# A nanobody against an archaeal DNA-binding protein

The target is a double-stranded DNA-binding protein from Nitrososphaerota, possibly a single domain of it.

Target sequence: MTEEDKELEILKAKRLREMQKNINEQQKQEDLKAQKLSSPDVPSPREILIKQLGYRGLEVLQNAETQFSNETQLVVIKLAELIQSGEVTETIDGGKLLTLIN

Starting nanobody, numbered sequentially rather than by an antibody scheme: QVQLQESGGGLVQAGGSLRLSCAASGNISGALRTGWYRQAPGKEREFVASINSNGNTEYADSVKGRFTISRDNAKNTVYLQMNSLKPEDTAVYYCAVRQLTVRAGLSLYYYWGQGTQVTVSS

Predicted starting complex, target first:
């Protein structure tokens, strides 16, 4: 690998880090905006999931949101999609939910 | 069911590049994360890189800066661009999808491809 290749990779890494920082900041602002403008006629993925939760489900969900916030959010969104499509009809208790997040 | 097909492996000289593809088919509506793992002869399978449904990526330390994972949602295909390849990158590379499935009740399941050989000669 030449010195020019090393310098190019350093510049690419710097640009990628800056892009990621800007994307994260933009996502935070969009999340805040969506939270403020959310419609009560359209339930959020979290609200959809909560309606399907059973014994200790909400307790497990809240704990997972604190400890594994990014992974939990992905699972919540995907579970809500499956619930709305009718593919998931079972009640999701806390034990089951824990297996889906981990 | 989900089926995964890897392609793009082969023989390459050290310092060279390869691009692996993982094409997914079947019911992928529950997919949370797609990743690449590799296994060299006599060694345990190890994590290489992954990309989640939101586009966030993760890399093993040994490949950071040299490998890039990306996704083409229209083709249901995940790519691993491998640059600056070293002999120690020689392995069978497996694609895996971590997915919520309802096949036998709601569960979290990993689907694996058959693997593609990458050989890096010095």

Every structure and every judgment of binding here comes from computation, not from experiment.

## CDR3 and the target's hydrophobic surface

The first mutant swaps the binder's leucine 100 to isoleucine and leucine 106 to tyrosine, and it scores below the starting design. Originally, binder Leu100 lies against the target's Lys78, Leu79, Leu82 and Leu100. Binder Leu106 meets target Leu79, Val88, Ile92 and Leu100, and makes backbone hydrogen bonds with Glu90 and Lys96. The mutant cannot be placed reliably. Altered branching or added bulk may spoil the fit, but the two effects cannot be separated.

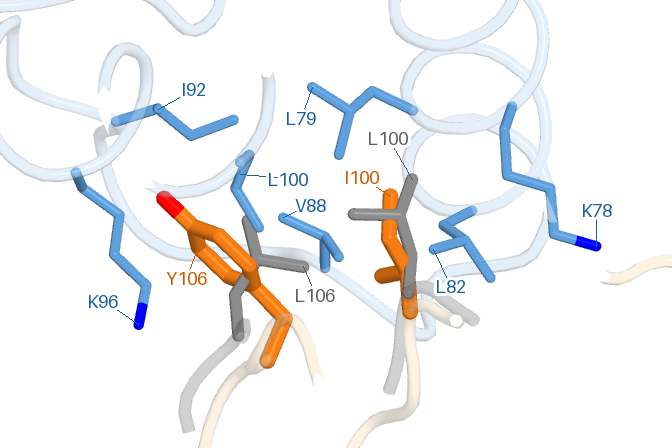
Leucine 100 to isoleucine and leucine 106 to tyrosine near target Leu79, Val88 and Leu100, with old side chains gray, new ones orange and target residues blue. Here and below, any dashes link polar atoms that lie close in one sampled model; the text follows the consensus of the predictions, so the two can differ.

Swapping arginine 98 to lysine in CDR3 is predicted to be beneficial, and this mutant becomes the current lead. The arginine forms a salt bridge with target Glu71 and a hydrogen bond to the backbone of target Asn102. Lysine keeps the positive charge but only grazes Asn102, and the binder shifts on the target. The contacts do not explain the gain.

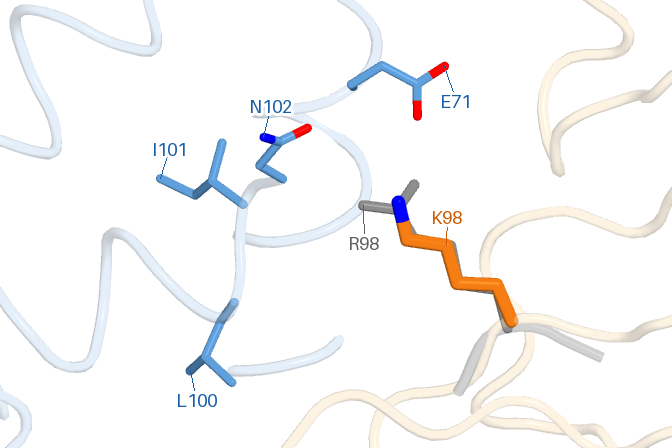
Arginine 98 to lysine, with target Glu71 and Asn102.

## CDR1, CDR2 and the helix bearing target Leu74

Changing serine 53 to phenylalanine in CDR2 is expected to help, and the swap is carried forward. Serine reaches only target Leu74, whereas the ring also covers Ile77 and Lys78. It probably buries more of the helix's nonpolar surface, including the hydrocarbon stem of the lysine.

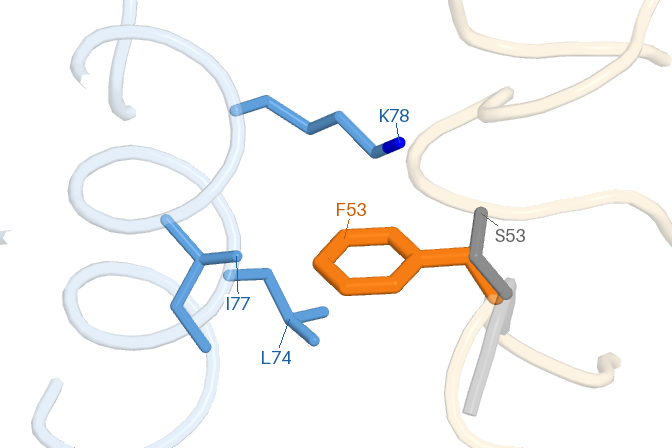
Serine 53 to phenylalanine beside target Leu74, Ile77 and Lys78, with the old binder laid onto the new pose.

Alanine 31 to phenylalanine, in CDR1, is computed to be strongly unfavorable. Neither residue keeps a steady hold on the target, but binder Phe53 loses its contact with target Lys78. The effect may therefore be indirect, passing through the arrangement of the loops.

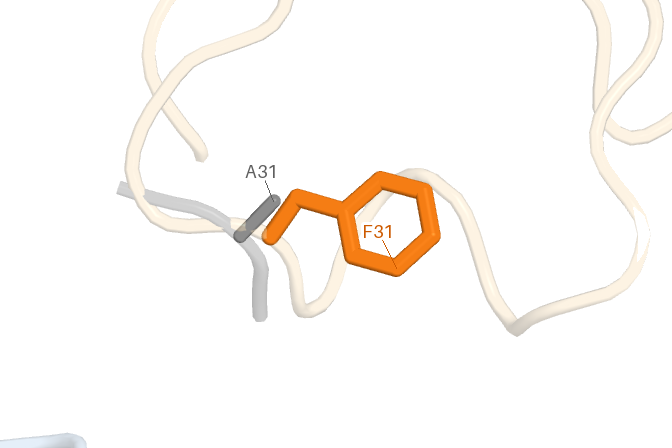
Alanine 31 to phenylalanine, with the old binder laid onto the new pose and no target residue near enough to draw.

A mutant combining arginine 33 to asparagine in CDR1 with leucine 100 to serine scores far below the current lead. Binder Arg33 had paired with target Glu71, and binder Leu100 had rested on target Lys78, Leu79 and Leu100. No dependable complex emerges once both the charge and the hydrophobic side chain are gone, and either loss could be responsible.

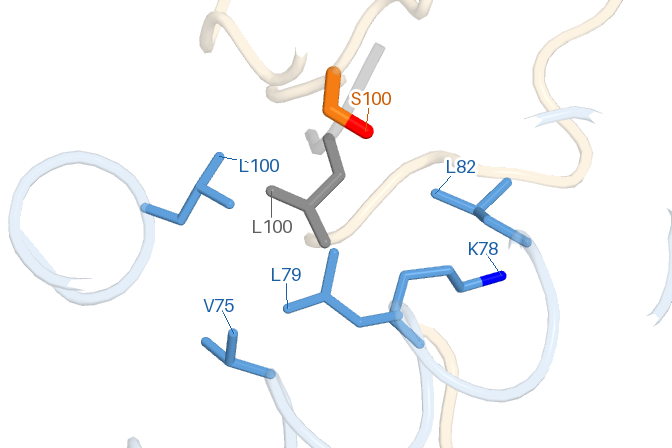
Leucine 100 to serine, with target Lys78, Leu79, Leu82 and Leu100.

Lengthening asparagine 52 to glutamine in CDR2 is expected to hurt. Both amides lie against target Leu74, so the contacts give no clear reason. The extra methylene may add flexibility without finding a new partner.

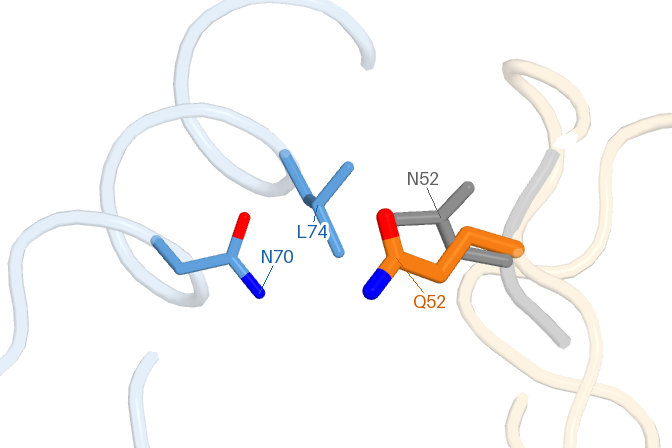
Asparagine 52 to glutamine, with target Asn70 and Leu74.

Glycine 30 to asparagine in CDR1, together with leucine 100 to isoleucine, is predicted to be deleterious. The binder adopts a different pose, in which Asn30 brushes target Leu82 as well as the Lys78 that glycine skimmed. Binder Ile100 meets target Leu79 and Leu82 but loses Lys78 and Leu100. Isoleucine branches closer to the backbone and may span this patch less well, although losing a flexible glycine could also matter.

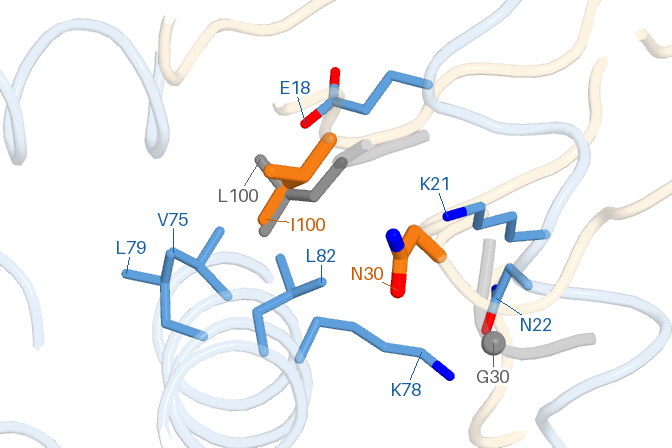
Glycine 30 to asparagine and leucine 100 to isoleucine near target Lys78, Leu79 and Leu82, with the old binder laid onto the new pose.

## The surroundings of binder Leu106 and Leu32

The single swap of leucine 106 to glutamine is expected to hurt badly. The leucine nestles among target Leu79, Val88, Ile92 and Leu100, with a backbone hydrogen bond to Lys96, while the mutant has no credible docked position. An amide is probably costly to bury among side chains that cannot hydrogen-bond to it.

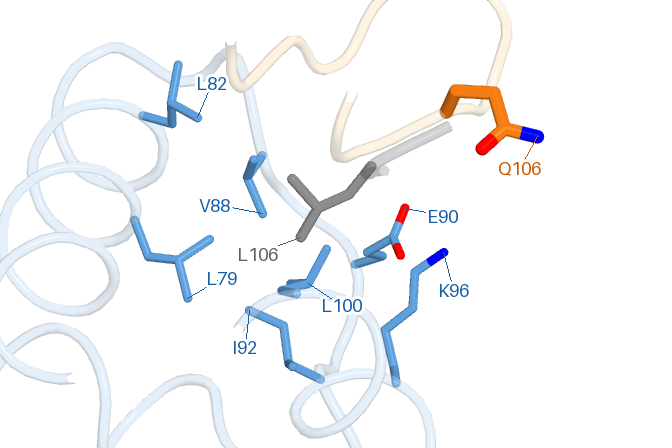
Leucine 106 to glutamine among target Leu79, Val88, Ile92 and Leu100, with the mutant laid onto the earlier pose.

Pairing phenylalanine 53 to valine with leucine 106 to isoleucine is computed to be highly unfavorable. Binder Val53 retains target Leu74 but gives up Ile77 and Lys78. Binder Ile106 keeps most of the leucine's partners, yet trades target Ile92 for contact with Lys96. A new backbone hydrogen bond from binder Ser29 to target Lys78, and a contact from binder Val102 to target Leu82, do not compensate. Both swaps stay hydrophobic, which suggests that size or shape matters at one or both sites.

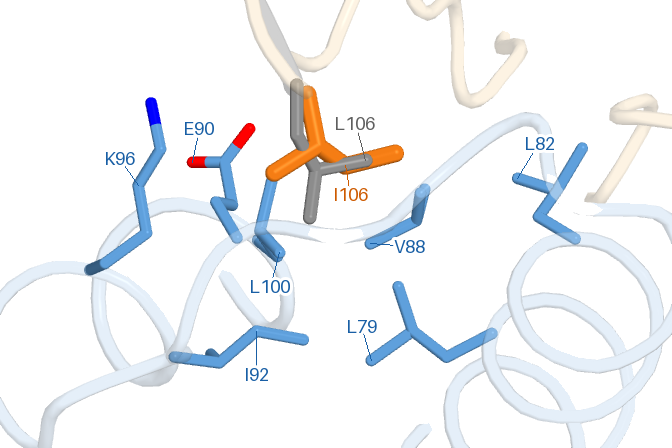
Leucine 106 to isoleucine, with target Leu79, Val88, Ile92 and Lys96.

With leucine 32 to glutamate in CDR1, the design scores far below the current lead. Binder Leu32 sits against target Leu74, Val75 and Lys78, and its replacement leaves the binding mode unresolved. Although the lysine might seem to invite an acid, burying a charge beside leucine and valine probably costs more than any pairing could return.

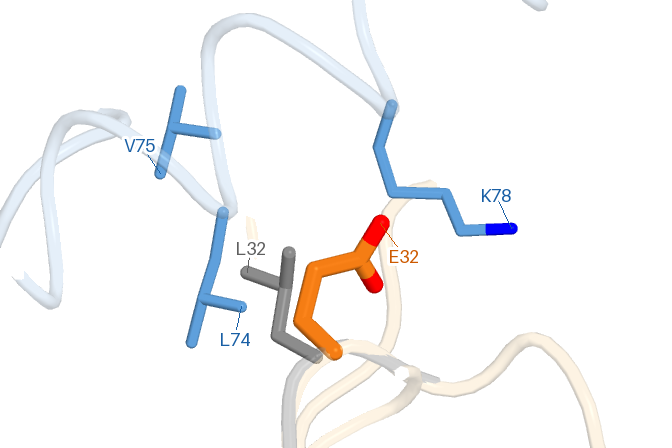
Leucine 32 to glutamate by target Leu74, Val75 and Lys78, with the mutant laid onto the earlier pose.

## The rim of the interface and target Glu71

Alanine 31 to phenylalanine returns alongside glutamine 99 to alanine in CDR3, and the pair is predicted to be beneficial, making this mutant the current lead. Binder Phe31 just reaches target Lys78, position 99 has no lasting target contact before or after, and binder Ser29 gains a hydrogen bond to target Glu87. Because Phe31 alone fares much worse in the same background, Ala99 appears to make the difference, perhaps by leaving room for the ring. Whether it would help without Phe31 is unknown.

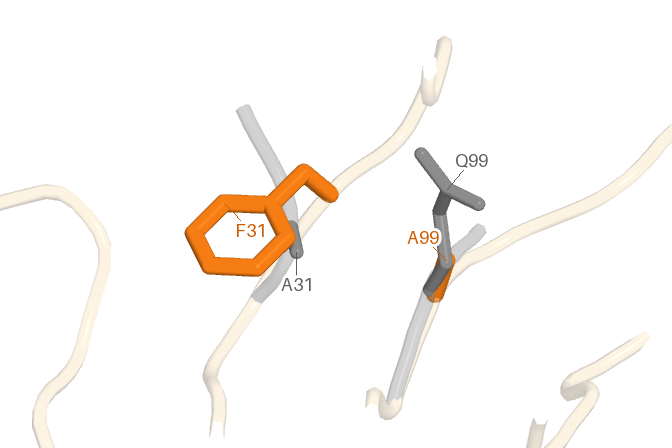
Alanine 31 to phenylalanine and glutamine 99 to alanine, with the old binder laid onto the new pose and no target residue within drawing range.

The mutant with asparagine 52 to aspartate and, in CDR3, tyrosine 109 to aspartate scores above the current lead and replaces it. Binder Asp52 stays against target Leu74 and adds a hydrogen bond to target Asn70, which binder Asn56 now bonds to as well. Position 109 stays clear of the target with either residue. A short carboxylate is a plausible acceptor for the Asn70 amide, but neither swap can be credited alone.

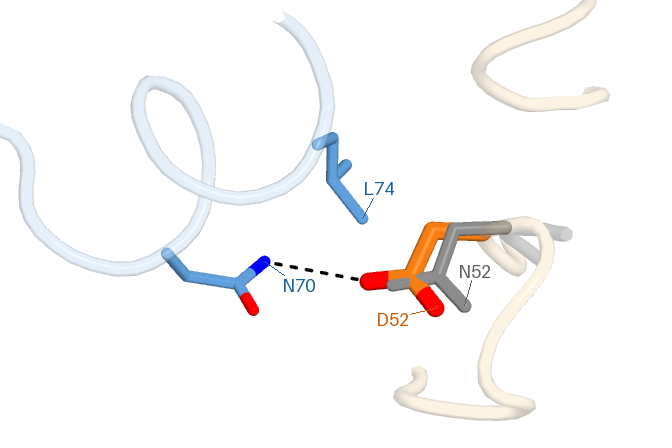
Asparagine 52 to aspartate, with target Asn70 and Leu74.

Asparagine 54 to leucine in CDR2, with alanine 104 to glycine in CDR3, is predicted to be neutral, so the current lead stands. Binder Leu54 turns a glancing touch on target Leu74 into contact with Gln73, Leu74 and Ile77, while position 104 engages nothing consistently in either form. The added contact may be worth little, or the flexible glycine may offset it.

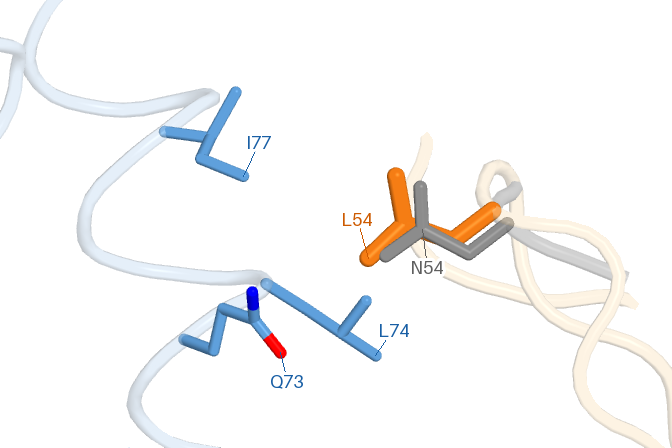
Asparagine 54 to leucine, with target Gln73, Leu74 and Ile77.

Arginine 33 to phenylalanine is computed to be severely unfavorable. The ring cannot reproduce the salt bridge to target Glu71, and the complex is no longer modelled with confidence. This single swap suggests that the charge pair helps to position the binder.

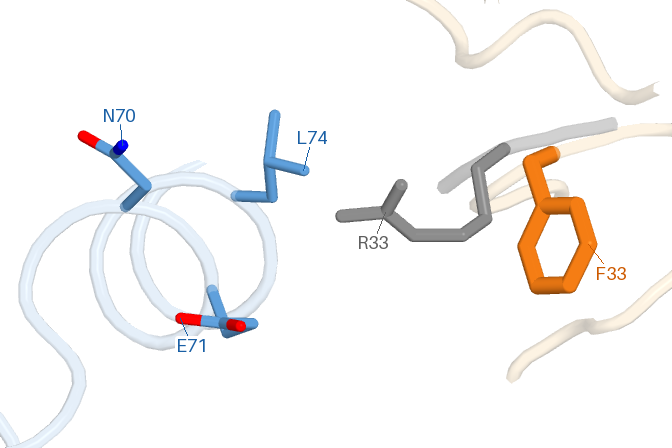
Arginine 33 to phenylalanine, with target Asn70, Glu71 and Leu74.

When asparagine 54 to leucine is joined by asparagine 56 to serine, also in CDR2, the mutant scores about level with the current lead and is not kept. Binder Leu54 sits more firmly on target Leu74, but Ser56 lets go of target Asn70, and the bond from binder Asp52 disappears too. Either gain and loss cancel, or these hydrogen bonds contribute only modestly.

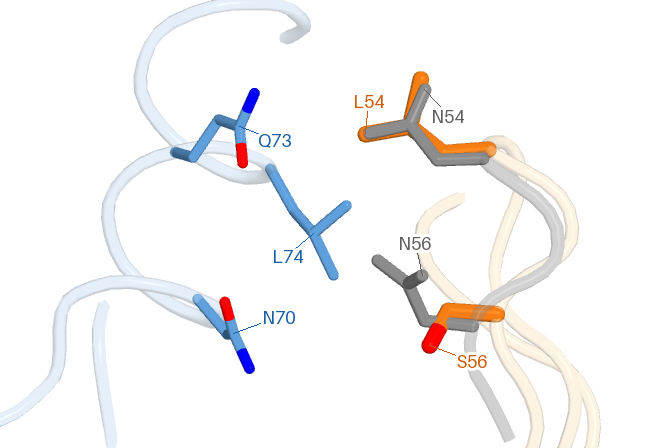
Asparagine 54 to leucine and asparagine 56 to serine, with target Asn70, Gln73 and Leu74.

Swapping leucine 32 to valine and leucine 100 to serine is predicted to be strongly deleterious. Between them, these binder leucines cover target Leu74, Val75, Lys78, Leu79, Leu82 and Leu100, and the mutant finds no convincing placement. One shorter and one polar replacement probably leave too much of this surface uncovered, though their shares are unknown.

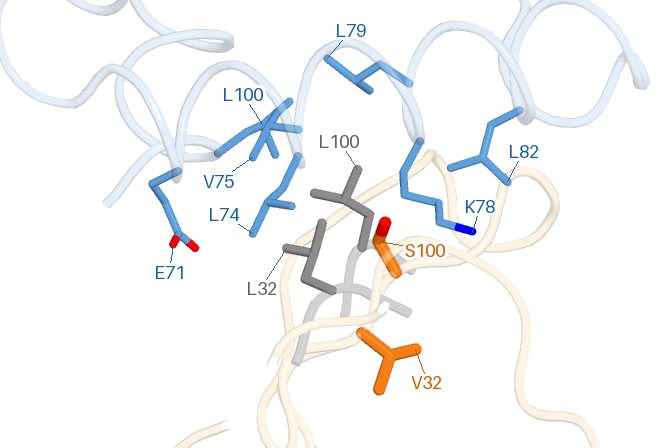
Leucine 32 to valine and leucine 100 to serine near target Leu74, Val75, Lys78 and Leu79, with the mutant laid onto the earlier pose.

Arginine 33 to isoleucine with lysine 98 to proline is expected to hurt greatly. In the current lead, both basic residues form salt bridges with target Glu71, and without them the pose is uncertain. The glutamate loses both partners, and proline may also distort CDR3.

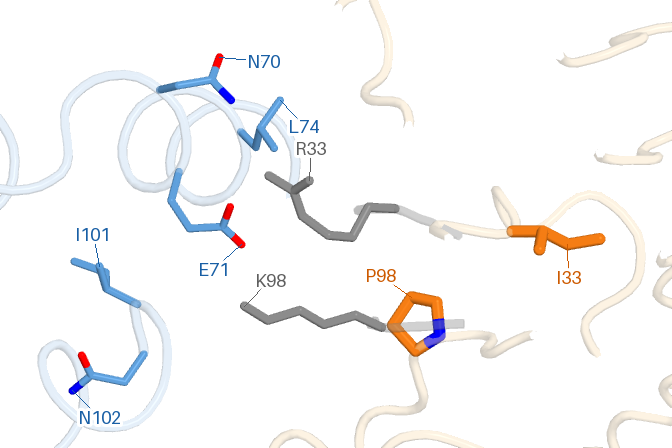
Arginine 33 to isoleucine and lysine 98 to proline near target Glu71 and Asn102, with the mutant laid onto the earlier pose.

## The interface as a whole

The best design carries Phe31, Asp52, Phe53, Lys98, Ala99 and Asp109. It scores far above the starting nanobody, and its interface is predicted with confidence.

Final sequence: QVQLQESGGGLVQAGGSLRLSCAASGNISGFLRTGWYRQAPGKEREFVASIDFNGNTEYADSVKGRFTISRDNAKNTVYLQMNSLKPEDTAVYYCAVKALTVRAGLSLDYYWGQGTQVTVSS

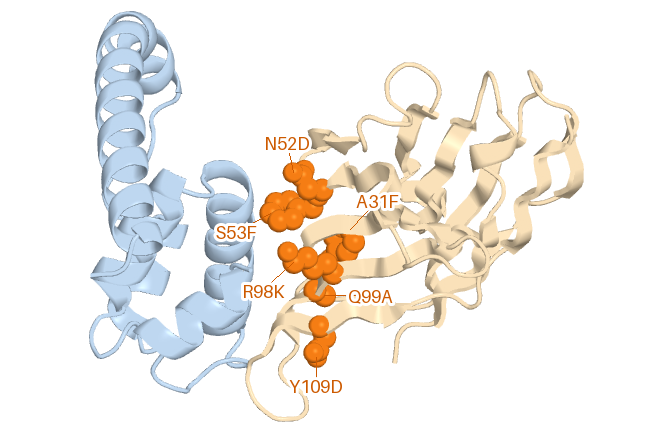
The final complex, with the target pale blue, the binder pale orange and side chains that differ from the start as orange spheres.

The predictions favor a binder that covers the target's hydrophobic surface with leucines: position 32 over target Leu74 and Val75, position 100 over Leu79 and Leu82, and position 106 among Leu79, Val88, Ile92 and Leu100. Binder Val102 and Leu108, never varied, add contacts with target Glu87 and Leu100 respectively. A large aromatic ring is favored at binder position 53, across target Leu74, Ile77 and Lys78.

On the polar side, the predictions favor binder Arg33 and Lys98 facing target Glu71 and, more tentatively, Asp52 near target Asn70. Binder positions 54 and 56 appear more tolerant. The swaps to avoid are polar or charged replacements for the three central leucines, loss of the positive charge at 33, glutamine at 52, and Phe31 without Ala99. Even hydrophobic substitutes for those leucines deserve caution, since every mutant containing one scores below the design it came from.